# Reading a nanobody's interface with a DRTGG domain

The starting design was a 113-residue nanobody modelled against a DRTGG domain-containing protein from an Erysipelotrichaceae bacterium. Every structure and outcome here is a computer prediction, untested by experiment.

Target: MKISELIEKTGFSLATRNLETEAEVTGVYCGDLLSWVMGRGEPGQAWITVQVHNNVIAVALLREFSCVIIADGAMVSEDLIQKAEEEQLVLIESKLPVYETAQKLNALGL

Starting nanobody: EVQLVESGGGVVQPGGSLRLSCVASRIIPRLKRVAWYRQTPGNQRDWLATIFGVLGPMYADSVKGRFTVSRDNAKNTVYLQMNSLRPEDTALYYCRDMIRKYWGQGTLVTVSS

Co-folded model of the target and the binder:
Amino acid sequence: MKISELIEKTGFSLATRNLETEAEVTGVYCGDLLSWVMGRGEPGQAWITVQVHNNVIAVALLREFSCVIIADGAMVSEDLIQKAEEEQLVLIESKLPVYETAQKLNALGL
Amino acid sequence: EVQLVESGGGVVQPGGSLRLSCVASRIIPRLKRVAWYRQTPGNQRDWLATIFGVLGPMYADSVKGRFTVSRDNAKNTVYLQMNSLRPEDTALYYCRDMIRKYWGQGTLVTVSS
């Protein structure tokens, strides 16, 4: 499933509006503890987190996630968006809590 | 055609230093996100360090404080400065363009007395 299809079917908001959304989403990882994410994340996964620290971008790029979904309406600053766009990492926002965000992706077959 | 070339490997005594270079061909006009890995025989490549376009660099715990990654954009080159080398740092070292997913061919580092 492409990121663009995920966004369309979930109704989540694309925060990084200047990036292409053609990469394939191959699974989902949920978690906020960056040391665990560094050990368990897999390439192509969408990462669901409430973290908005700059290290989110670095971890996502190191694990080669397809995108990051910031859940629970956590505030995504313009600075974080700009850095993500410059590093070519797709950020998506969900107003739903983590579990309900993951349920929407699971309903799509992820 | 080769897109990335590592160099600077060699034999060095424990406690010594080496600087590795990762030079891009003209096919890669600007290196942005580059990672360094190393590999011993029979094992997977281990991530060591990454230099980003606009973020500060990151390091694996095993090399933090001893290794430093840097960039010279004019030469389209990324460096790995390795200090306080130990015998367990002996490996084949690779750079990788993390945007285009190109690997280099590797440069051998041997740390022995």

Numbering runs sequentially along each chain, not by an antibody scheme. The nanobody's CDR2 loop lay across the target's Ala58, Leu61 and Leu62, with its backbone hydrogen-bonded to the target's Glu87. Arg33 of CDR1 formed a salt bridge with that same glutamate, while Arg96 and Lys101 of CDR3 paired with the target's Glu64. Each variant was compared with the working design, the best one up to that point.

## CDR2 and its neighbours

P57N replaced a CDR2 proline that had no steady contact with the target. The prediction placed it below the starting design, with no reliable pose. Contacts don't explain this, though proline's rigidity may have helped shape the loop.

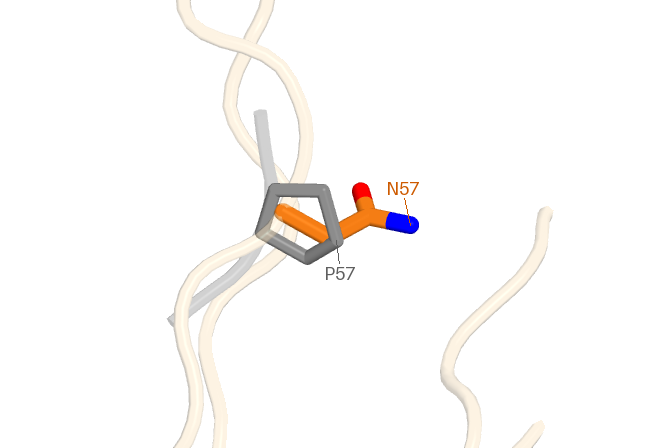
P57N, with the old side chain gray and the new one orange; target residues, blue in these close-ups, are too distant to appear. Here and below, any dashes link polar atoms that lie close in one sampled model; some don't hold up in repeat predictions, and the text doesn't count them.

G53P/L55I changed two residues whose backbones bonded to the target's Glu87; Leu55 also rested against the target's Ile57, Ala58 and Lys83. Once both were in, predicted affinity was far lower. No convincing complex formed, and the effects of the two mutations could not be separated.

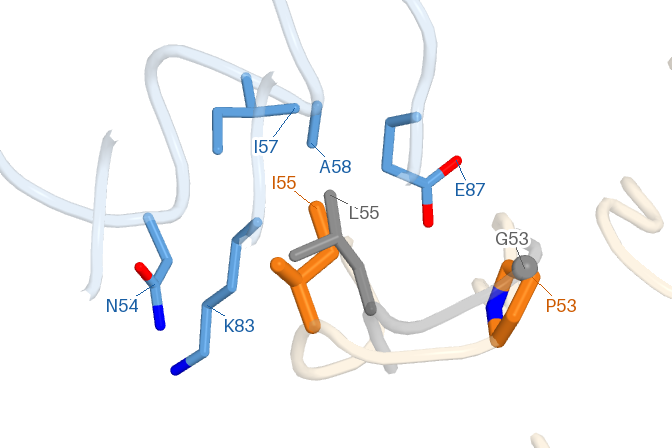
G53P/L55I beside the target's Ile57, Ala58, Lys83 and Glu87.

M58H/K101R altered a methionine lying on the target's Ala58 and Leu62, and the lysine paired with its Glu64. For this variant, predicted affinity improved, and it became the working design. His58 and Arg101 kept the same partners, while the binder's Leu55 left the target's Lys83, so the contacts offered no clear explanation.

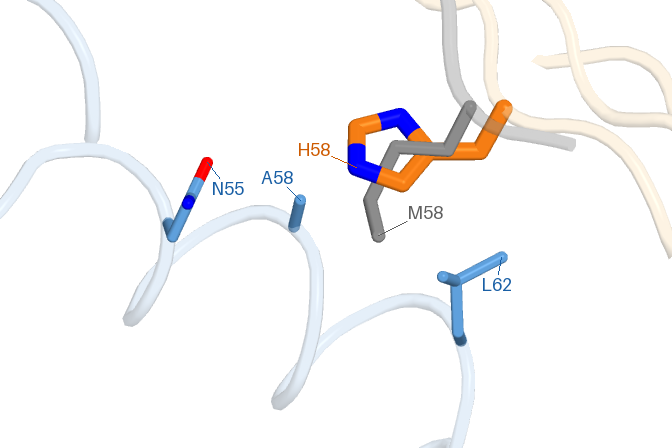
M58H beside the target's Asn55, Ala58 and Leu62.

## Across the three loops

K32R/V34M/G53P/M98S involved Lys32, which grazed the target's Gln88; Val34, which had no lasting contact; Gly53, bonded to the target's Glu87; and Met98, which leaned on its Glu64. I'd call it a heavy loser for predicted binding. The model could not place it confidently, and no single mutation could be blamed.

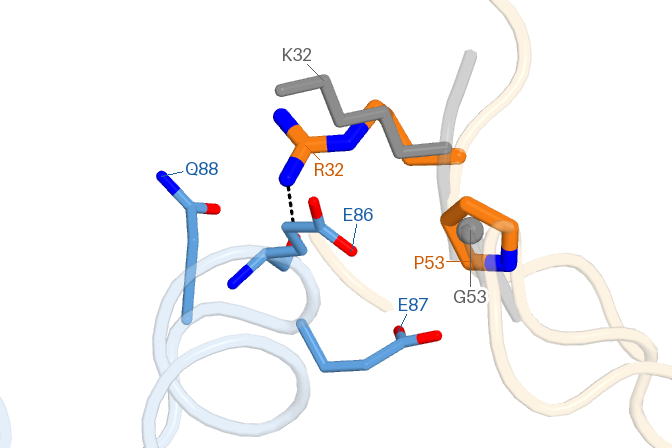
K32R and G53P near the target's Glu86, Glu87 and Gln88.

T50G/L55I/M98G/R101G changed Thr50 on the target's Leu62, Leu55 on its Ile57, Ala58 and Glu87, and Met98 and Arg101 at its Glu64. Predicted affinity afterwards was greatly improved, and all four mutations were carried forward.

The nanobody shifted, and the three glycines made little or no contact. Ile55 met the target's Leu61 and kept the backbone bond to Glu87. Framework Tyr37 gained a hydrogen bond to the target's Glu64, while Lys32 and Arg33 engaged its Gln88. Removing bulk probably allowed a better seating, though no one mutation could take the credit.

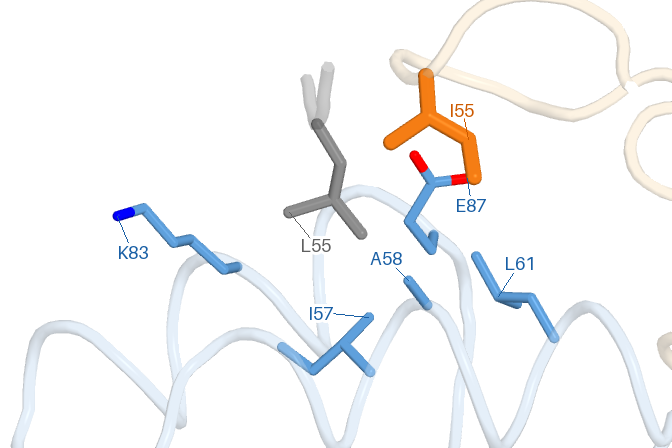
L55I among the target's Ile57, Ala58, Leu61, Lys83 and Glu87.

## CDR3 and the target's glutamates

R100T replaced an arginine that now formed a salt bridge with the target's Glu20. What it did, basically, was cut predicted binding sharply. Thr100 only brushed the target's Ala23 and Glu24. Short and neutral, it presumably lacked both the reach and the charge for Glu20.

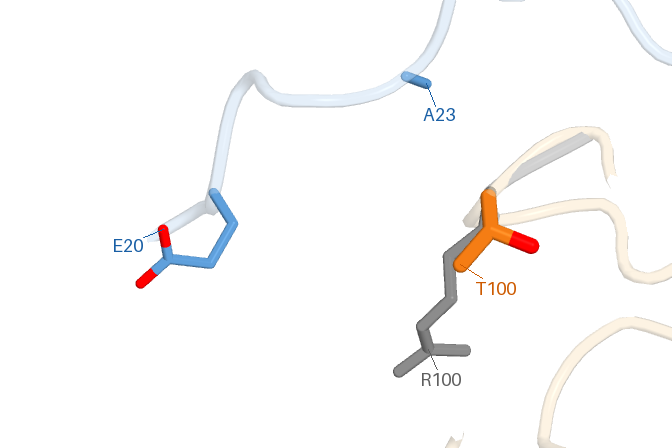
R100T near the target's Glu20 and Ala23.

R96E/G98D changed Arg96, which lay against the target's Pro43 and paired with its Glu64, and Gly98, which skimmed that glutamate. Modelling put the variant far below the working design, without a dependable pose. Trading a salt bridge for two acids beside Glu64 likely turned attraction into repulsion.

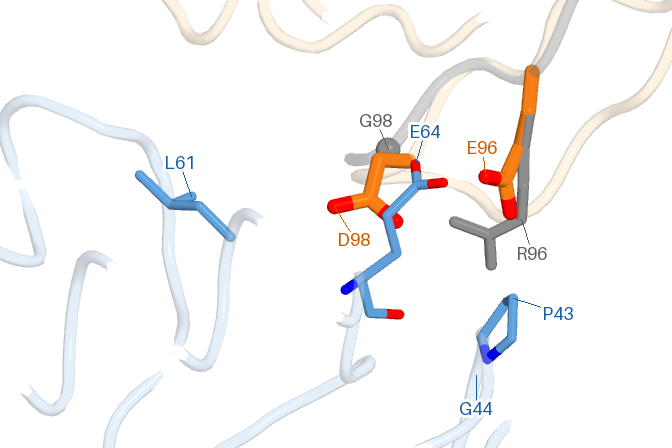
R96E/G98D laid onto the earlier pose, near the target's Pro43 and Glu64.

G53E/G98P/I99E/R100K altered residues touching the target's Glu87, Glu64, Gln88 and Glu20, respectively. With these in the sequence, expected affinity was lower. The pose moved: Pro98 settled against the target's Glu64, but Glu99 and Lys100 lost their partners, and Tyr37 lost its hydrogen bond. The binder's Glu53 kept its backbone bond to the target's Glu87 but brought like charges together, another plausible cost.

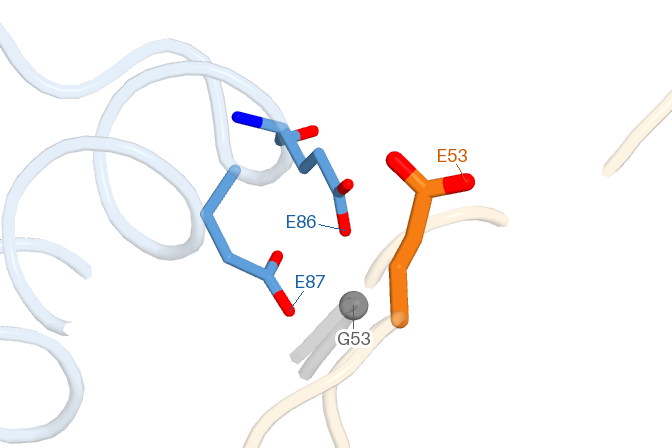
G53E by the target's Glu86 and Glu87, with the old binder laid onto the new pose.

## The CDR2 tip and the Glu87 helix

V54H replaced a valine whose backbone bonded to the target's Glu87. Predicted affinity held about steady, and the working design kept valine. His54 added packing and another hydrogen bond to that glutamate, but the binder's Gly53 and Trp47 lost their contacts with the target's Glu87 and Leu62. Gains and losses may have cancelled.

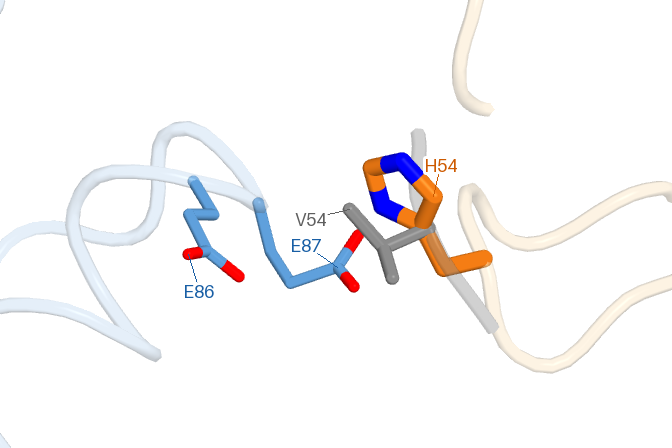
V54H beside the target's Glu86 and Glu87.

G53P came next on its own, at the glycine still bonded through its backbone to the target's Glu87. I'd call it a winner for predicted binding, and it joined the working design. Proline has no backbone NH to donate, but its ring nestled against Glu87. The binder's Arg33 gained packing on the target's Glu87 and Gln88, and Ile99 reached its Glu20.

Proline may have stiffened the loop in a shape that suited the shifted pose. Both earlier variants containing it had fared poorly, so its value apparently depended on the surrounding sequence.

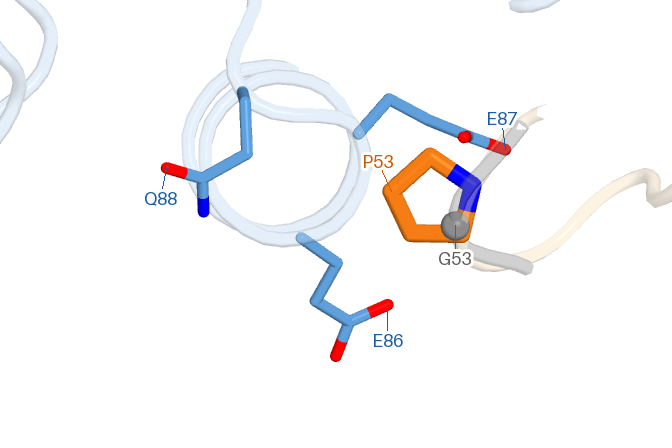
G53P beside the target's Glu86, Glu87 and Gln88.

F52G/P53S changed that proline and Phe52, which covered the target's Leu61 and Leu62. Modelled affinity afterwards was much reduced, and no credible pose emerged. The pair probably uncovered the hydrophobic patch and loosened the loop at once.

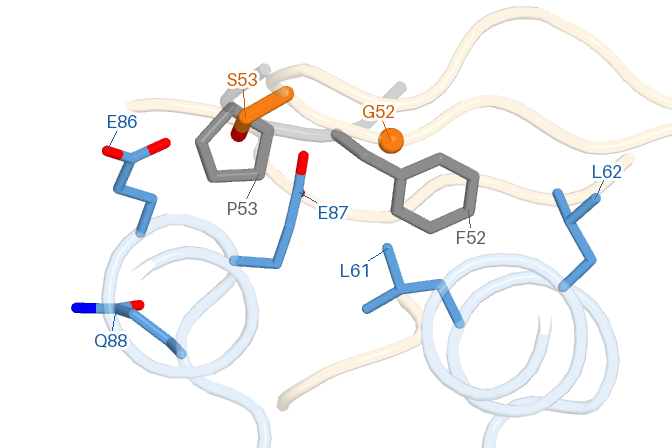
F52G/P53S near the target's Leu61, Leu62 and Glu87.

R33E/V54I/I55V/R96Y altered Arg33, on the target's Leu61, Glu87 and Gln88; Val54 and Ile55, both bonded to its Glu87; and Arg96, paired with its Glu64. In essence, it greatly weakened predicted binding, leaving the docking uncertain. Losing two arginines and adding an acid against an acidic surface was a likely cause, though the CDR2 mutations may have contributed.

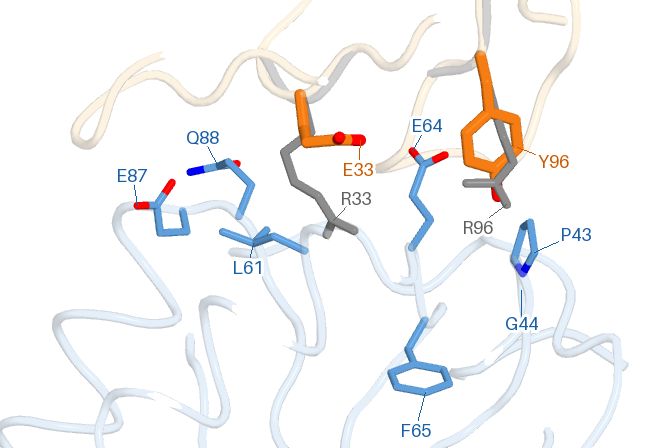
R33E and R96Y laid onto the earlier pose, near the target's Leu61, Glu64, Glu87 and Gln88.

P53Y exchanged the proline resting on the target's Glu87 for a large aromatic residue. The prediction ranked it far below the working design. Tyr53 restored the backbone hydrogen bond, but the binder's Arg33, Ile55 and Ile99 lost packing on the target's Gln88, Glu87 and Glu20, respectively. A compact fit here seemed to matter more than that bond.

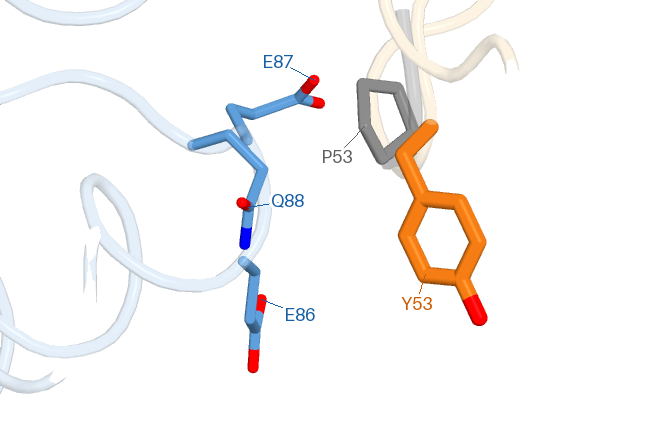
P53Y beside the target's Glu86, Glu87 and Gln88.

## From CDR1 to the leucine patch

K32R swapped the lysine lying against the target's Gln88. With arginine there, predicted affinity was essentially unchanged, and lysine stayed. Arg32 made the same contact, while neighbouring Arg33 traded packing on the target's Glu87 for a hydrogen bond to its Phe65 backbone. Either long, basic side chain seemed to serve.

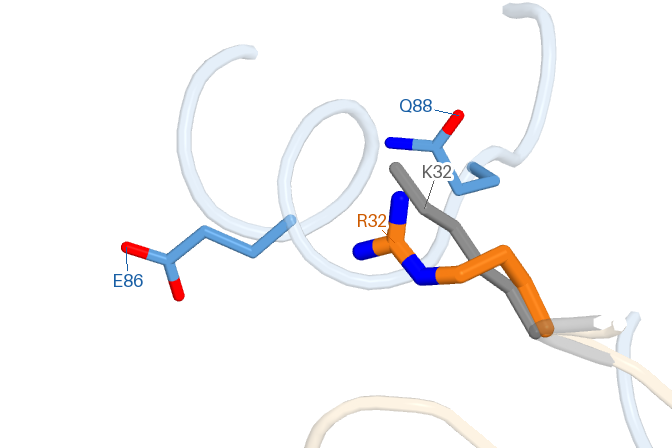
K32R near the target's Glu86 and Gln88.

F52Y/P53N/I55G/I99E changed Phe52 and Ile55, which together covered the target's Ala58, Leu61 and Leu62; Pro53, on its Glu87; and Ile99, on its Glu20 and Gln88. Computed affinity declined steeply, with no trustworthy pose. Lost nonpolar packing and a new acid near the target's Glu20 could both have mattered.

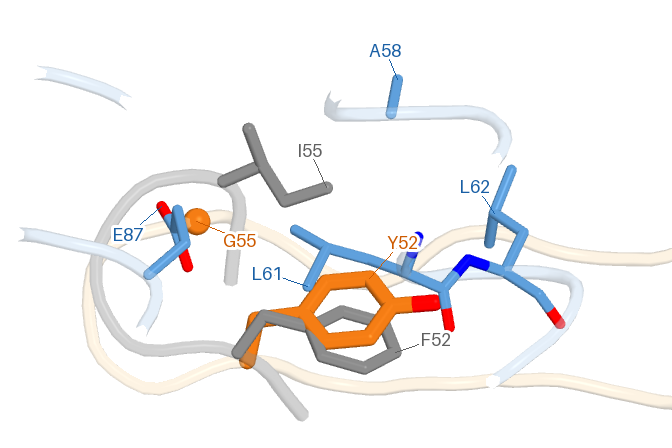
F52Y and I55G near the target's Ala58, Leu61, Leu62 and Glu87.

V54E replaced the valine that now sat against the target's Glu86 and Glu87. I'd call it a big loser for predicted binding. The binder's Glu54 kept the same packing and backbone bond, so the contacts alone showed no reason. Since histidine had been tolerated here, negative charge beside two glutamates was the likely problem.

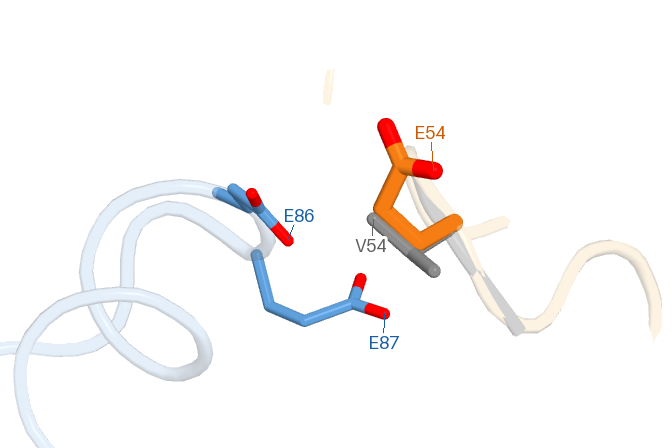
V54E beside the target's Glu86 and Glu87.

G50T put the original threonine back in place of a glycine with no steady target contact. Expected affinity afterwards was sharply reduced, and the model found no secure placement. Threonine had fitted the starting pose, which suggested that the shifted one needed this space empty.

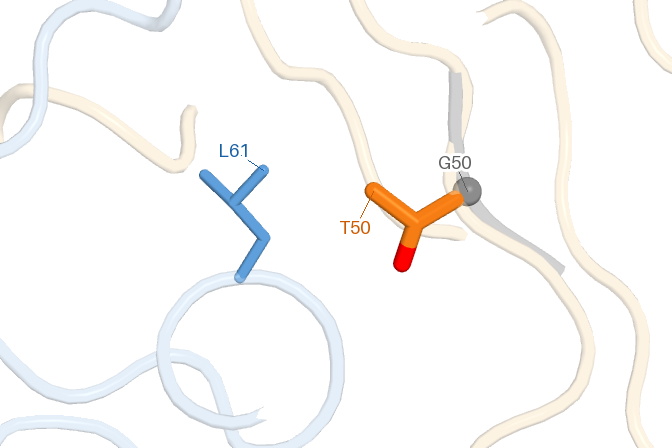
G50T laid onto the earlier pose, near the target's Leu61.

## The rim and the Glu64 loop

P29T/I55L/G56P/G101R changed Ile55, on the target's Ala58, Leu61 and Glu87, and three residues without lasting contacts. Its net effect was to reduce predicted binding. Thr29 and Pro56 stayed clear of the target, and Leu55 kept most of isoleucine's contacts. Arg101 reached the target's Ala23, Ser66 and Glu64 backbone, but framework Tyr37 and Trp47 slipped off its Pro43 and Leu62. New contacts at the rim may have cost more central ones.

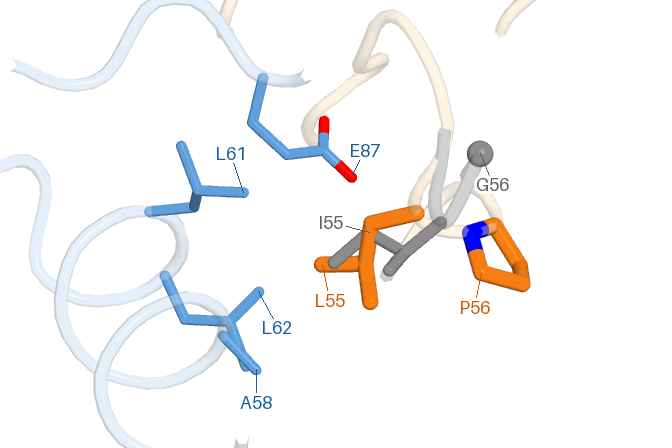
I55L and G56P near the target's Ala58, Leu61, Leu62 and Glu87.

K32N/A35R/P53R/I99L altered Lys32 on the target's Gln88, Ala35 just within reach of its Glu64, Pro53 on its Glu87, and Ile99 on its Glu20 and Gln88. Modelling placed it far below the working design, with no firm pose. The arginines suited the surface's charge but may have been too bulky, although neither was tested alone.

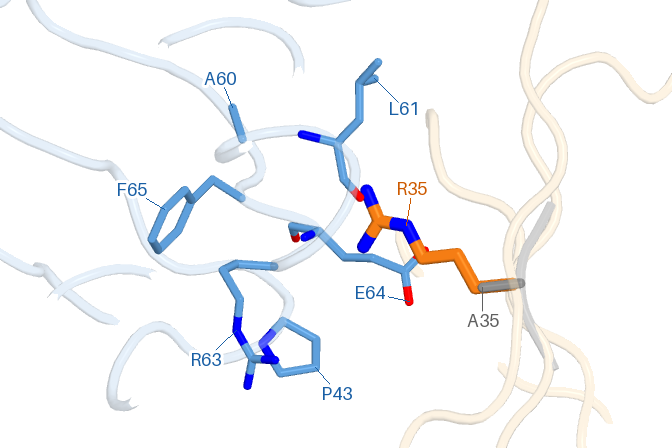
A35R laid onto the earlier pose, near the target's Pro43, Leu61, Glu64 and Phe65.

## The whole interface

The best design overall carried T50G/G53P/L55I/M58H/M98G/R101G. Its predicted binding was far better than the starting design's, and its interface was modelled with confidence.

Final nanobody: EVQLVESGGGVVQPGGSLRLSCVASRIIPRLKRVAWYRQTPGNQRDWLAGIFPVIGPHYADSVKGRFTVSRDNAKNTVYLQMNSLRPEDTALYYCRDGIRGYWGQGTLVTVSS

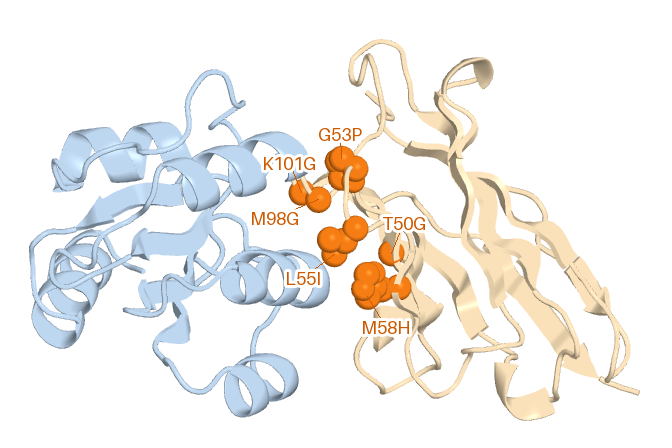
The final complex, with the target pale blue, the binder pale orange and side chains that differ from the start as orange spheres.

The predictions favored nonpolar and aromatic cover for the target's Ala58, Leu61 and Leu62, supplied by the binder's Trp47, Phe52, Ile55 and His58. At the target's Glu87, they favored backbone hydrogen bonds from binder positions 54 and 55, valine or histidine at 54, and, in the shifted pose, a compact proline at 53.

Around that core, the preferred design paired Arg96 and Tyr37 with the target's Glu64, and Arg100 with its Glu20. Long basic residues at binder positions 32 and 33 met the target's Gln88, as did the nonpolar Ile99. Glycine at 50 appeared to leave necessary room, while the glycines at 98 and 101 were only supported as part of a group.

The predictions argued against acids facing the target's glutamates, especially at binder position 54, against shortening Arg100, and against adding bulk at 50 or going beyond proline's size at 53. They favored positive charge where it could reach a partner without crowding the fit.